# Fitting a minibinder to a LuxR family regulator

A glycine sits in the middle of this binding site, leaving a gap in a helix otherwise lined with hydrophobic side chains. The site belongs to a LuxR family two-component transcriptional regulator from Actinomycetes, and our binder is a helical protein of 82 residues.

Target sequence: MSLRVVLADDQALVRAGFRVILGAEPDVEVVGEAGDGLEAVRMVGELRPDVVLMDVQMPGIDGLEATRRILAENGSPPNSTPENGTPENGAGGVPRIVILTTFDREDYLFEALQAGASGFLLKNAAPEDLVESVRVVARGDALLSPEVTRRVIARFAEPAAAPVPQHRPDELTEREYEVLVMLGRGASNGEIARRLVVSEATVKTHVSRVLAKLGLRDRTHAVVFAYENGIVAPGMA

Starting binder: MDFDEDDELEIIEFLLMKLIKYYPTNPNFGIDKFEDFLEMMAKNPELKEFLKEQLEYFEKNGDDPRYKEIVEKLKKFLKKHQ

Predicted structure:
Amino acid sequence: MSLRVVLADDQALVRAGFRVILGAEPDVEVVGEAGDGLEAVRMVGELRPDVVLMDVQMPGIDGLEATRRILAENGSPPNSTPENGTPENGAGGVPRIVILTTFDREDYLFEALQAGASGFLLKNAAPEDLVESVRVVARGDALLSPEVTRRVIARFAEPAAAPVPQHRPDELTEREYEVLVMLGRGASNGEIARRLVVSEATVKTHVSRVLAKLGLRDRTHAVVFAYENGIVAPGMA
Amino acid sequence: MDFDEDDELEIIEFLLMKLIKYYPTNPNFGIDKFEDFLEMMAKNPELKEFLKEQLEYFEKNGDDPRYKEIVEKLKKFLKKHQ
Repeated sequence: MSLRVVLADDQALVRAGFRVILGAEPDVEVVGEAGDGLEAVRMVGELRPDVVLMDVQMPGIDGLEATRRILAENGSPPNSTPENGTPENGAGGVPRIVILTTFDREDYLFEALQAGASGFLLKNAAPEDLVESVRVVARGDALLSPEVTRRVIARFAEPAAAPVPQHRPDELTEREYEVLVMLGRGASNGEIARRLVVSEATVKTHVSRVLAKLGLRDRTHAVVFAYENGIVAPGMA
Repeated sequence: MDFDEDDELEIIEFLLMKLIKYYPTNPNFGIDKFEDFLEMMAKNPELKEFLKEQLEYFEKNGDDPRYKEIVEKLKKFLKKHQ
């Protein structure tokens, strides 16, 4: 089945360029386009896409506010995905939102994550990264393009100002905790599978259990949880 | 603050350059959608001038055979939409 994508960007030429890139992929379909944040909110409710590519700087409400509204309005209980990850026809859950922005400061990244975005990408990213980001967030995997992920790790290596007592969640088994640590470091299911010497299906099950046990919406929020609770150290550099 | 306008043009310019580079690497690349993108660019005089500048650059400096086909399509497009 095709991944159904909505493009939300006030620049028609940007949307046209993304249509060229995404239209070259047989597993991706652009099902709608919005030129402002309010239109994006309405369109997502009507079309129920798998992924929204959401520009931040739009007239009216911005993409961060649109993201918050979409998640609030479409966050009804999803069909169960914890069992085996079987996809469901139509709206199986909350759409995954990838925030797109220009060469702006890293504060949009944290605001995007706090708004509930599943990913973050620069508009000048390579076409391959745009396509891969759509596929990755649709299957619940890594939240950022590889380029942005490396920049985030490098740029946000500063210690958090407030020392929060480190907390290891008691709800998790040792294996689930290992998965959470790797999620917090941005590892994909494939990378986790290789490191733990298990199948990707097994990793997917562990990720689902971690999310469910911790009450986390998606993989992106597991990353946030890991940093906020001191489970992963900020920065190796 | 005018960074949005400068950012808008720069983004479109990057998209053109990325699409040109992407074209020879993807057999499913939709030339019709690329031509639609070019037609939208040509409606903006500044972007149309950028298209002409890129064509001139490729004519003087670009002999990479991977891009020859898309450069020829750009030439035909610009002649058609003078």

Every structure and outcome here comes from computation, with nothing measured. Each step makes one or more replacements in the working design, the best binder so far, and they carry forward only if the variant outperforms it. Replaced residues always belong to the binder, and target residues are labelled as such.

## 1. Positions 15 and 34

Problem: What follows from changing Leu15 to Ile in helix 1 and Phe34 to Tyr in helix 2?

Solution: Predicted affinity decreases sharply. Leu15 lies against target Val14 and Phe18, while Phe34 only grazes target Val20. The variant cannot be placed reliably on the target, so neither replacement can be singled out.

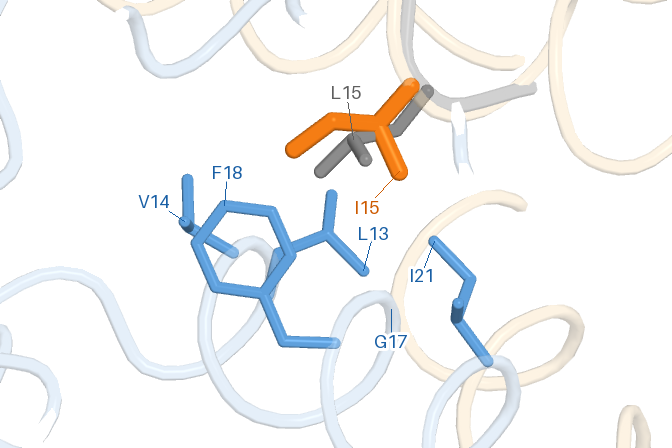
Leu15 to Ile, with the old side chain in gray, the new one in orange, and target residues including Val14 and Phe18 in blue. Here and below, any dashes link polar atoms that lie close in one sampled model; the text goes by what most predictions agree on, which may be fewer bonds.

## 2. Positions 19, 22 and 47

Problem: How does the binder take Leu19 to Ile, Tyr22 to Asp and Leu47 to Asp?

Solution: It underperforms badly in silico, with no dependable binding mode. Leu19 normally meets target Val20 and Ile21, and Leu47 brushes target Leu13. Tyr22 hydrogen-bonds to target Glu25 and touches target Ile21, Pro127 and Glu128, so Asp there plausibly loses packing and repels both glutamates.

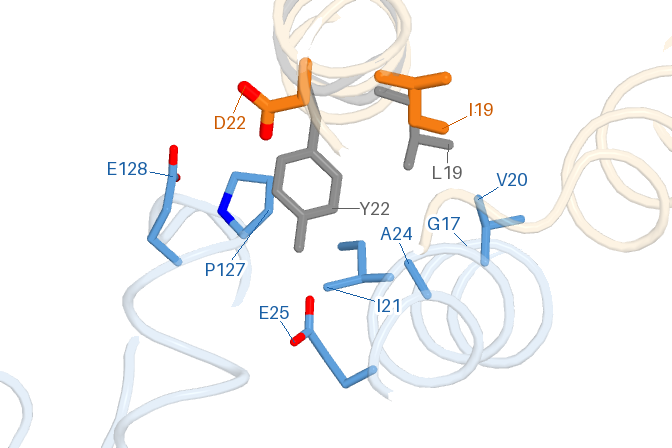
Tyr22 to Asp and Leu19 to Ile, overlaid on the earlier pose near target Ile21, Glu25 and Glu128.

## 3. Positions 8 and 29

Problem: What about Glu8 to Asp in helix 1, with Phe29 to Lys in the following loop?

Solution: Predicted affinity decreases. Glu8 rests against target Gln11 and Phe29 against target Val20, but the variant's contacts are uncertain. A charged lysine may be a poor partner for that valine.

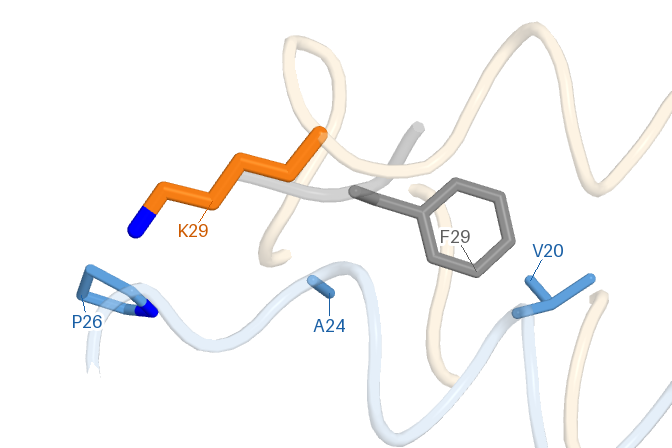
Phe29 to Lys, with target Val20, Ala24 and Pro26.

## 4. Positions 34, 40 and 47

Problem: What do Phe34 to Met, Met40 to Phe and Leu47 to Val do together?

Solution: They greatly decrease predicted affinity and leave the complex unresolved. Met40, in helix 2, is the most involved of the three, covering target Ala12, Leu13 and Ala16. A rigid ring might fit there less easily than flexible methionine.

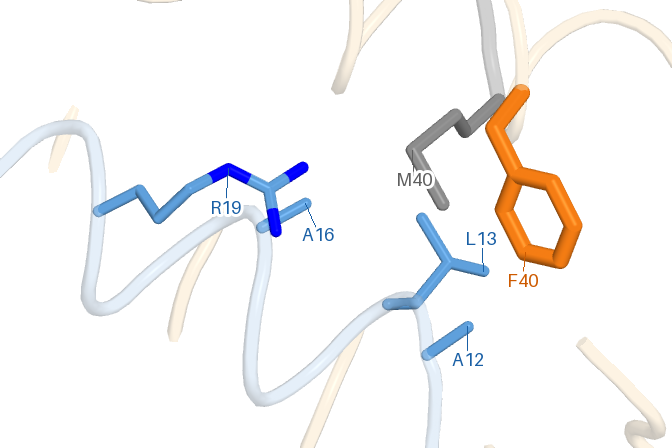
Met40 to Phe, overlaid on the earlier pose beside target Ala12, Leu13 and Ala16.

## 5. Position 33

Problem: What happens when Lys33 changes to Leu in helix 2?

Solution: Predicted affinity increases, and Leu33 joins the working design. Both side chains touch target Val20, but leucine probably offers it a better hydrophobic partner, with no charge to bury. Elsewhere, binder Lys18 gains contact with target Ala126, and binder Tyr22 loses target Ile21.

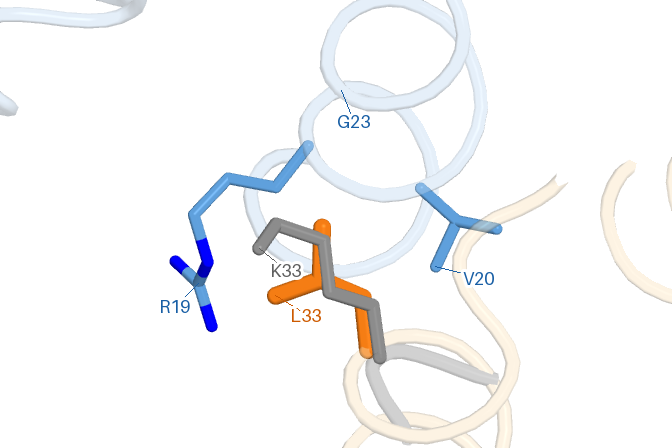
Lys33 to Leu, with target Arg19, Val20 and Gly23.

## 6. Positions 18, 26 and 40

Problem: How do Lys18 to Ile, Asn26 to Gln and Met40 to Phe fare?

Solution: The trio underperforms heavily in silico, without a trustworthy placement. It alters Lys18, which touches target Ala126 and Pro127, and Asn26, which hydrogen-bonds to target Glu25. Phe40 again accompanies a large loss, which raises suspicion without proving it responsible.

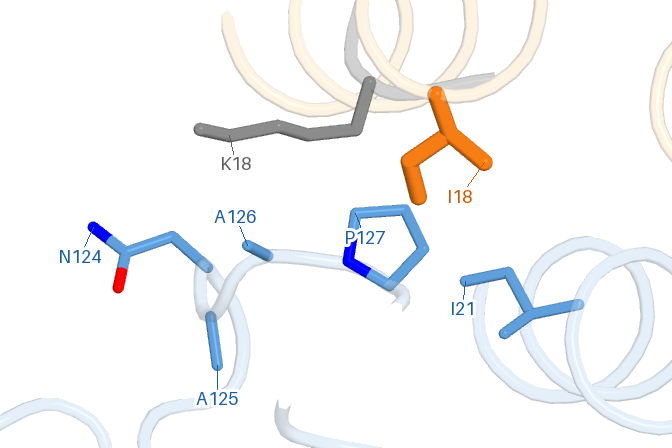
Lys18 to Ile, overlaid on the earlier pose near target Asn124, Ala126 and Pro127.

## 7. Positions 26 and 58

Problem: What comes of Asn26 to His in the loop and Phe58 to Met in helix 3?

Solution: Predicted affinity holds about level, so neither is kept. His26 only skims target Ala24 and Glu25, suggesting that the lost hydrogen bond is dispensable. Position 58 has no lasting target contact with either side chain.

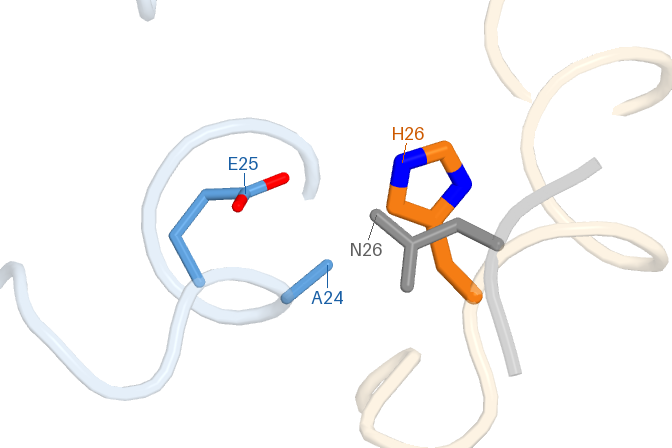
Asn26 to His, beside target Ala24 and Glu25.

## 8. Positions 15 and 28

Problem: What if Leu15 to Ile is paired with Asn28 to Gln?

Solution: A steep decrease in predicted affinity follows. Leu15 meets target Val14 and Phe18, and Asn28 meets target Ala24, but the new contacts cannot be established. Ile15 is shared with step 1, though neither step tests it alone.

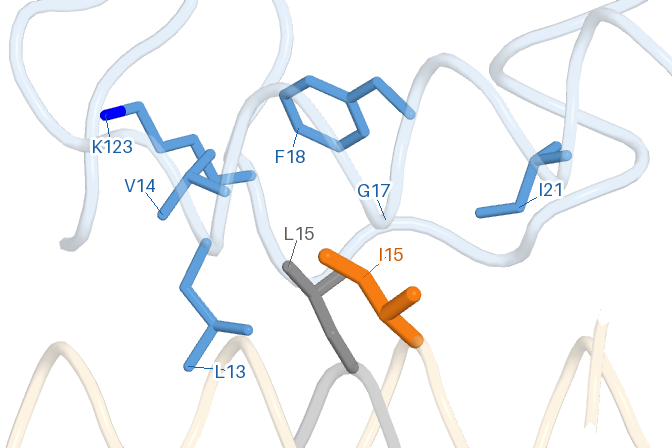
Leu15 to Ile, among target Val14, Gly17, Phe18 and Ile21.

## 9. Position 15

Problem: How does Leu15 to Glu compare with the working design?

Solution: It underperforms in silico, and no clear binding mode emerges. The likely cost is placing a carboxylate against target Val14 and Phe18, where it would shed water without finding a polar partner.

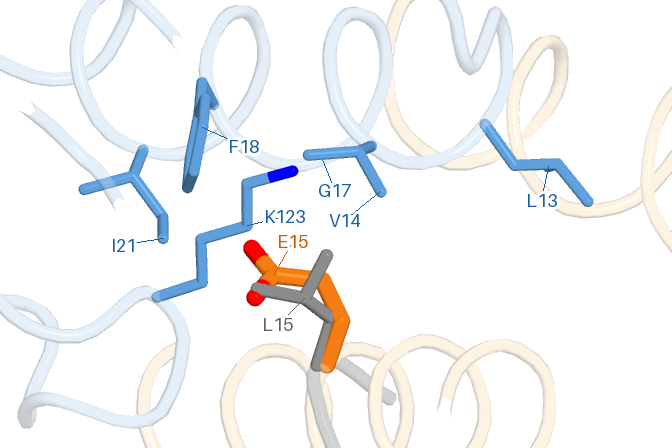
Leu15 to Glu, with target Val14, Phe18 and Lys123.

## 10. Positions 19 and 26

Problem: What is the effect of Leu19 to Ile with Asn26 to Lys?

Solution: The pair outperforms the working design in silico and carries forward. Ile19 keeps target Val20 and Ile21 and adds target Gly17, whose missing side chain allows a close approach. Lys26 lies along target Ala24 and trades the hydrogen bond to target Glu25 for a salt bridge, while binder Asn28 loses its contact with that alanine. Closer packing, charge pairing or both could explain the gain.

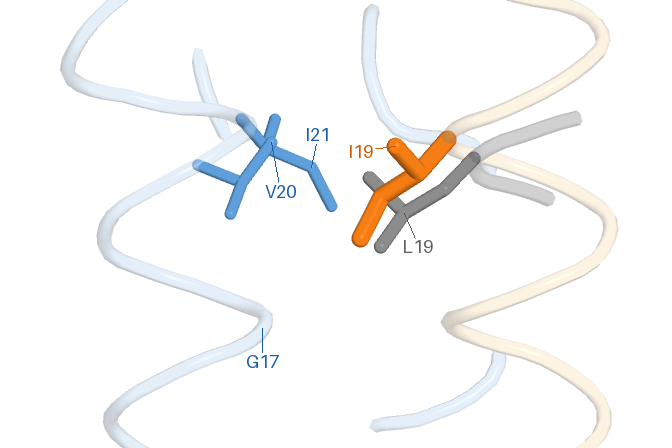
Leu19 to Ile, with target Gly17, Val20 and Ile21.

## 11. Positions 15 and 18

Problem: Where do Leu15 to Ile and Lys18 to Asn, both in helix 1, lead?

Solution: Predicted affinity increases, and both are kept. Ile15 retains target Val14 and Phe18 and also reaches target Gly17. Lys18 by now hydrogen-bonds to the backbone of target Asn124; the amide of Asn18 bonds to the backbone of target Ala125 as well, still touching target Pro127. Given steps 1 and 8, the value of Ile15 seems to depend on the surrounding sequence.

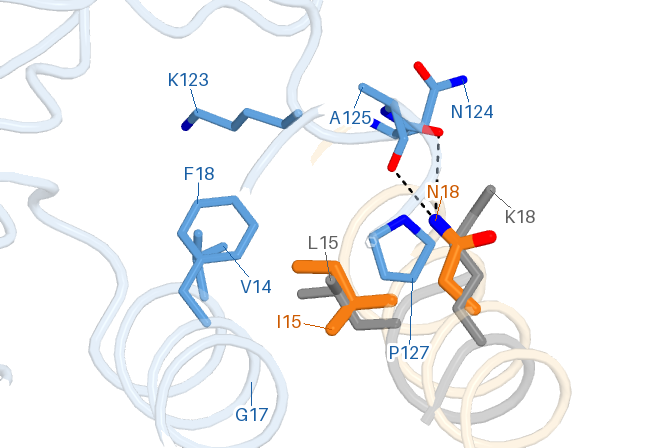
Leu15 to Ile and Lys18 to Asn, with target Gly17, Phe18, Asn124 and Ala125.

## 12. Position 8

Problem: What does Glu8 to Gln do alone?

Solution: It decreases predicted affinity by a wide margin, leaving the binder's placement uncertain. The replacement removes a negative charge beside target Gln11, but that contact does not explain so large a loss.

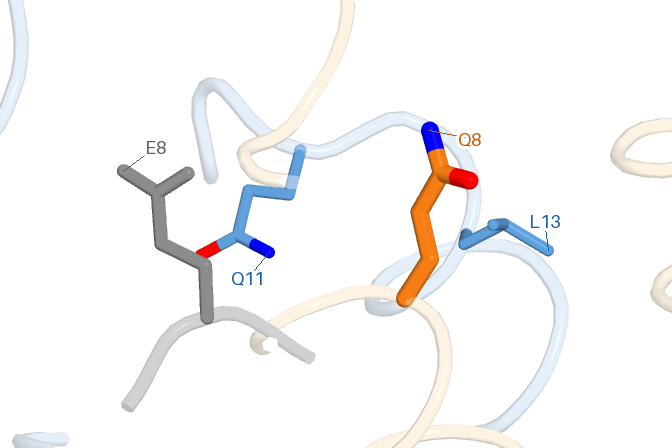
Glu8 to Gln, overlaid on the earlier pose by target Gln11 and Leu13.

## 13. Position 14

Problem: How does helix 1 respond to changing Phe14 to Trp?

Solution: Predicted affinity is essentially unchanged, and Phe14 stays. Either ring leans on target Asn124, and the larger one finds no additional partner.

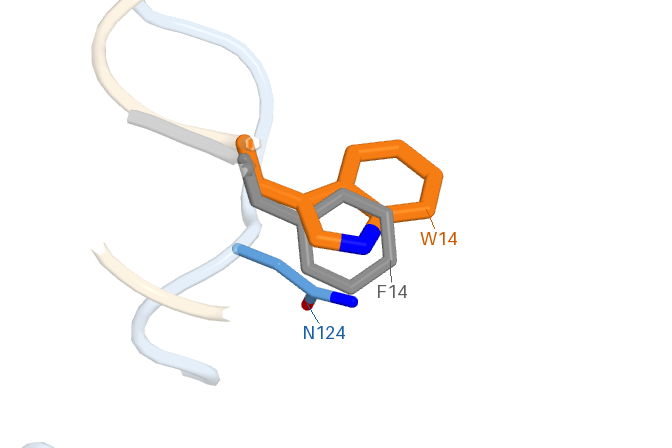
Phe14 to Trp, next to target Asn124.

## 14. Positions 19 and 26

Problem: What results from Ile19 to Phe with Lys26 to Asn?

Solution: The variant underperforms severely in silico and has no convincing fit. Asn26 gives up the salt bridge to target Glu25, although earlier designs manage with asparagine. That points tentatively to Phe19, which may be too bulky against target Gly17, Val20 and Ile21.

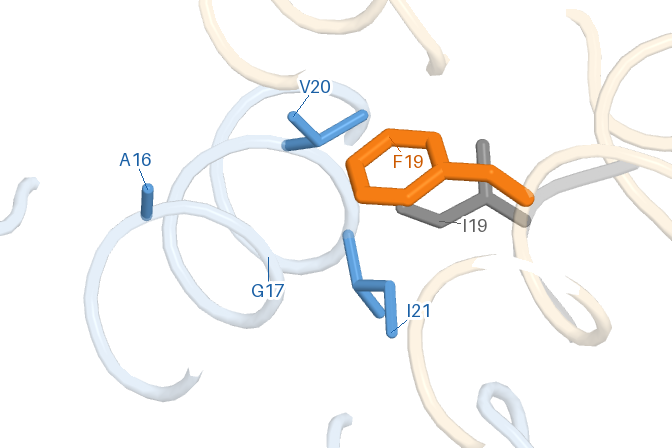
Ile19 to Phe, overlaid on the earlier pose against target Gly17, Val20 and Ile21.

## 15. Positions 8, 26 and 29

Problem: What about Glu8 to Asp, Lys26 to Arg and Phe29 to Ile?

Solution: The result is roughly a tie in silico, so the working design stands. Asp8 still meets target Gln11, Arg26 preserves the salt bridge to target Glu25, and position 29 shifts from target Val20 to target Ala24. With Asp8 tolerated here, Lys29 looks the likelier liability in step 3.

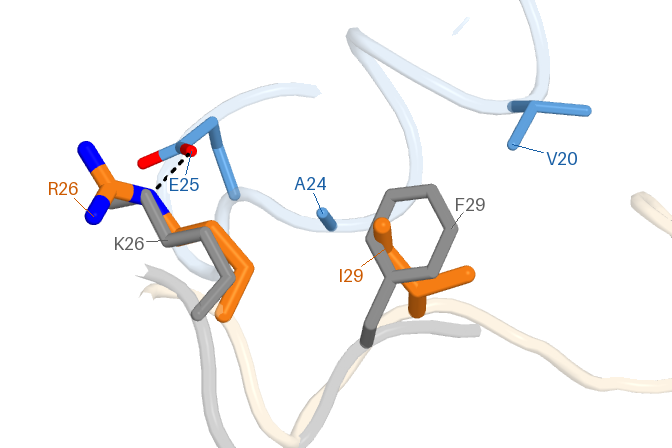
Lys26 to Arg and Phe29 to Ile, with target Val20, Ala24 and Glu25.

## 16. Positions 12, 22 and 33

Problem: How do Ile12 to Asp, Tyr22 to Ser and Leu33 to Phe play out?

Solution: Predicted affinity decreases greatly, with no reliable complex to inspect. Any of them could contribute: Asp12 puts charge where isoleucine meets target Leu13 and Val14, Ser22 lacks the reach of tyrosine toward target Glu25 and Pro127, and Phe33 adds bulk by target Val20.

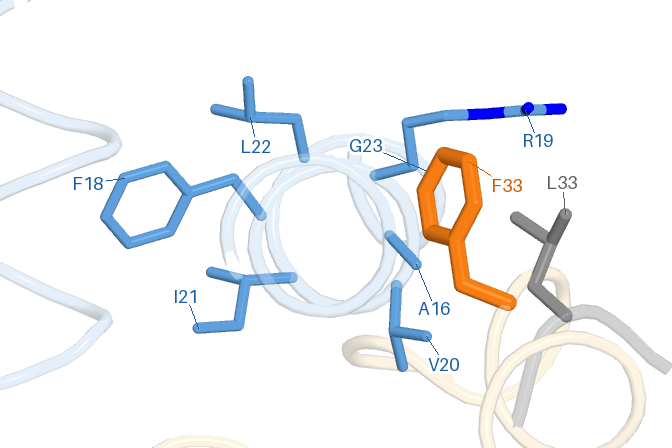
Leu33 to Phe, overlaid on the earlier pose near target Arg19, Val20 and Gly23.

## 17. Positions 8, 28 and 77

Problem: What happens with Glu8 to Gln, Asn28 to Gln and Phe77 to Val?

Solution: This variant outperforms in silico and becomes the working design. Gln8 adds a hydrogen bond to its contact with target Gln11. Gln28 grazes target Gly23, Ala24 and Pro26, where Asn28 has no steady partner, and binder Phe34 settles against target Val20. Position 77, in helix 4, stays off the interface. Since Gln8 alone does badly in step 12, the gain apparently depends on its companions, in a way these contacts do not explain.

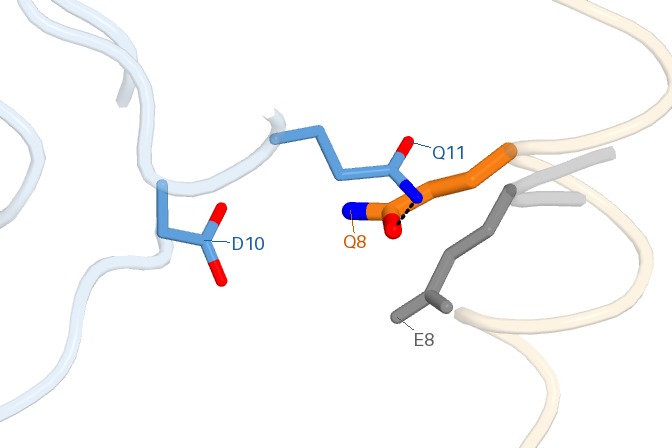
Glu8 to Gln, with target Asp10 and Gln11.

## 18. Positions 11 and 70

Problem: What do Ile11 to Leu in helix 1 and Ile70 to Leu in helix 4 bring?

Solution: Predicted affinity decreases, and both are dropped. Leu11 keeps target Lys123 and adds target Asn124, while position 70 remains without a steady target contact. However, binder Asn18 and Tyr22 lose their hydrogen bonds to target Ala125 and Glu25 respectively, and binder Ile19 leaves target Gly17. Helix 1 may have shifted, gaining locally at a cost further along.

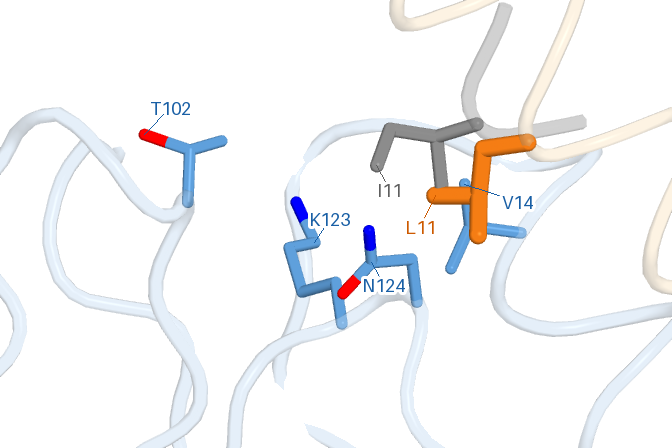
Ile11 to Leu, with target Val14, Thr102, Lys123 and Asn124.

## What this target wants

The best design is the one from step 17, which far outperforms the starting binder in silico. It carries Gln8, Ile15, Asn18, Ile19, Lys26, Gln28, Leu33 and Val77.

Final binder: MDFDEDDQLEIIEFILMNIIKYYPTKPQFGIDLFEDFLEMMAKNPELKEFLKEQLEYFEKNGDDPRYKEIVEKLKKVLKKHQ

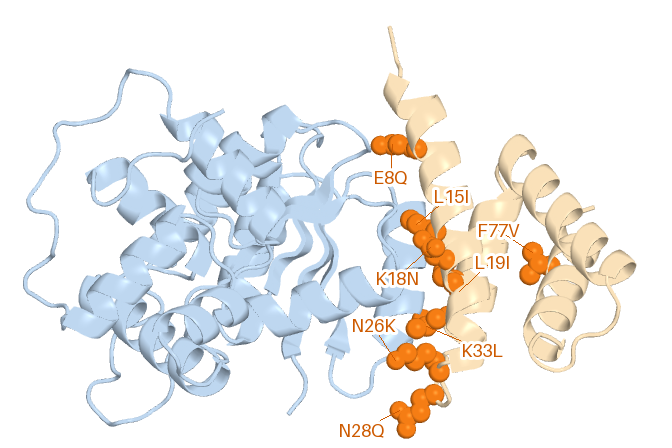
The final complex, with the target in pale blue, the binder in pale orange, and side chains that differ from the start as orange spheres.

The predictions favor a hydrophobic center built around target Gly17. Binder Ile15 and Ile19 both reach that glycine and between them cover target Val14, Phe18, Val20 and Ile21. Binder Ile12, Phe37 and Met40 gather around target Leu13. Beside target Val20, leucine is favored over lysine at position 33, the only gain traced to a single replacement.

Around that center, the predictions favor matched polar groups: Asn18 for the target backbone at Ala125, and Tyr22 plus Lys or Arg at position 26 for target Glu25. Gln8 can pair with target Gln11, but like Ile15 it appears in both gains and losses, so it needs checking in each new sequence.

The clearest thing to avoid is a negative charge at position 15. Steps with several replacements also caution, less firmly, against Asp12, Lys29, phenylalanine at 19 or 40, and short side chains in place of Tyr22.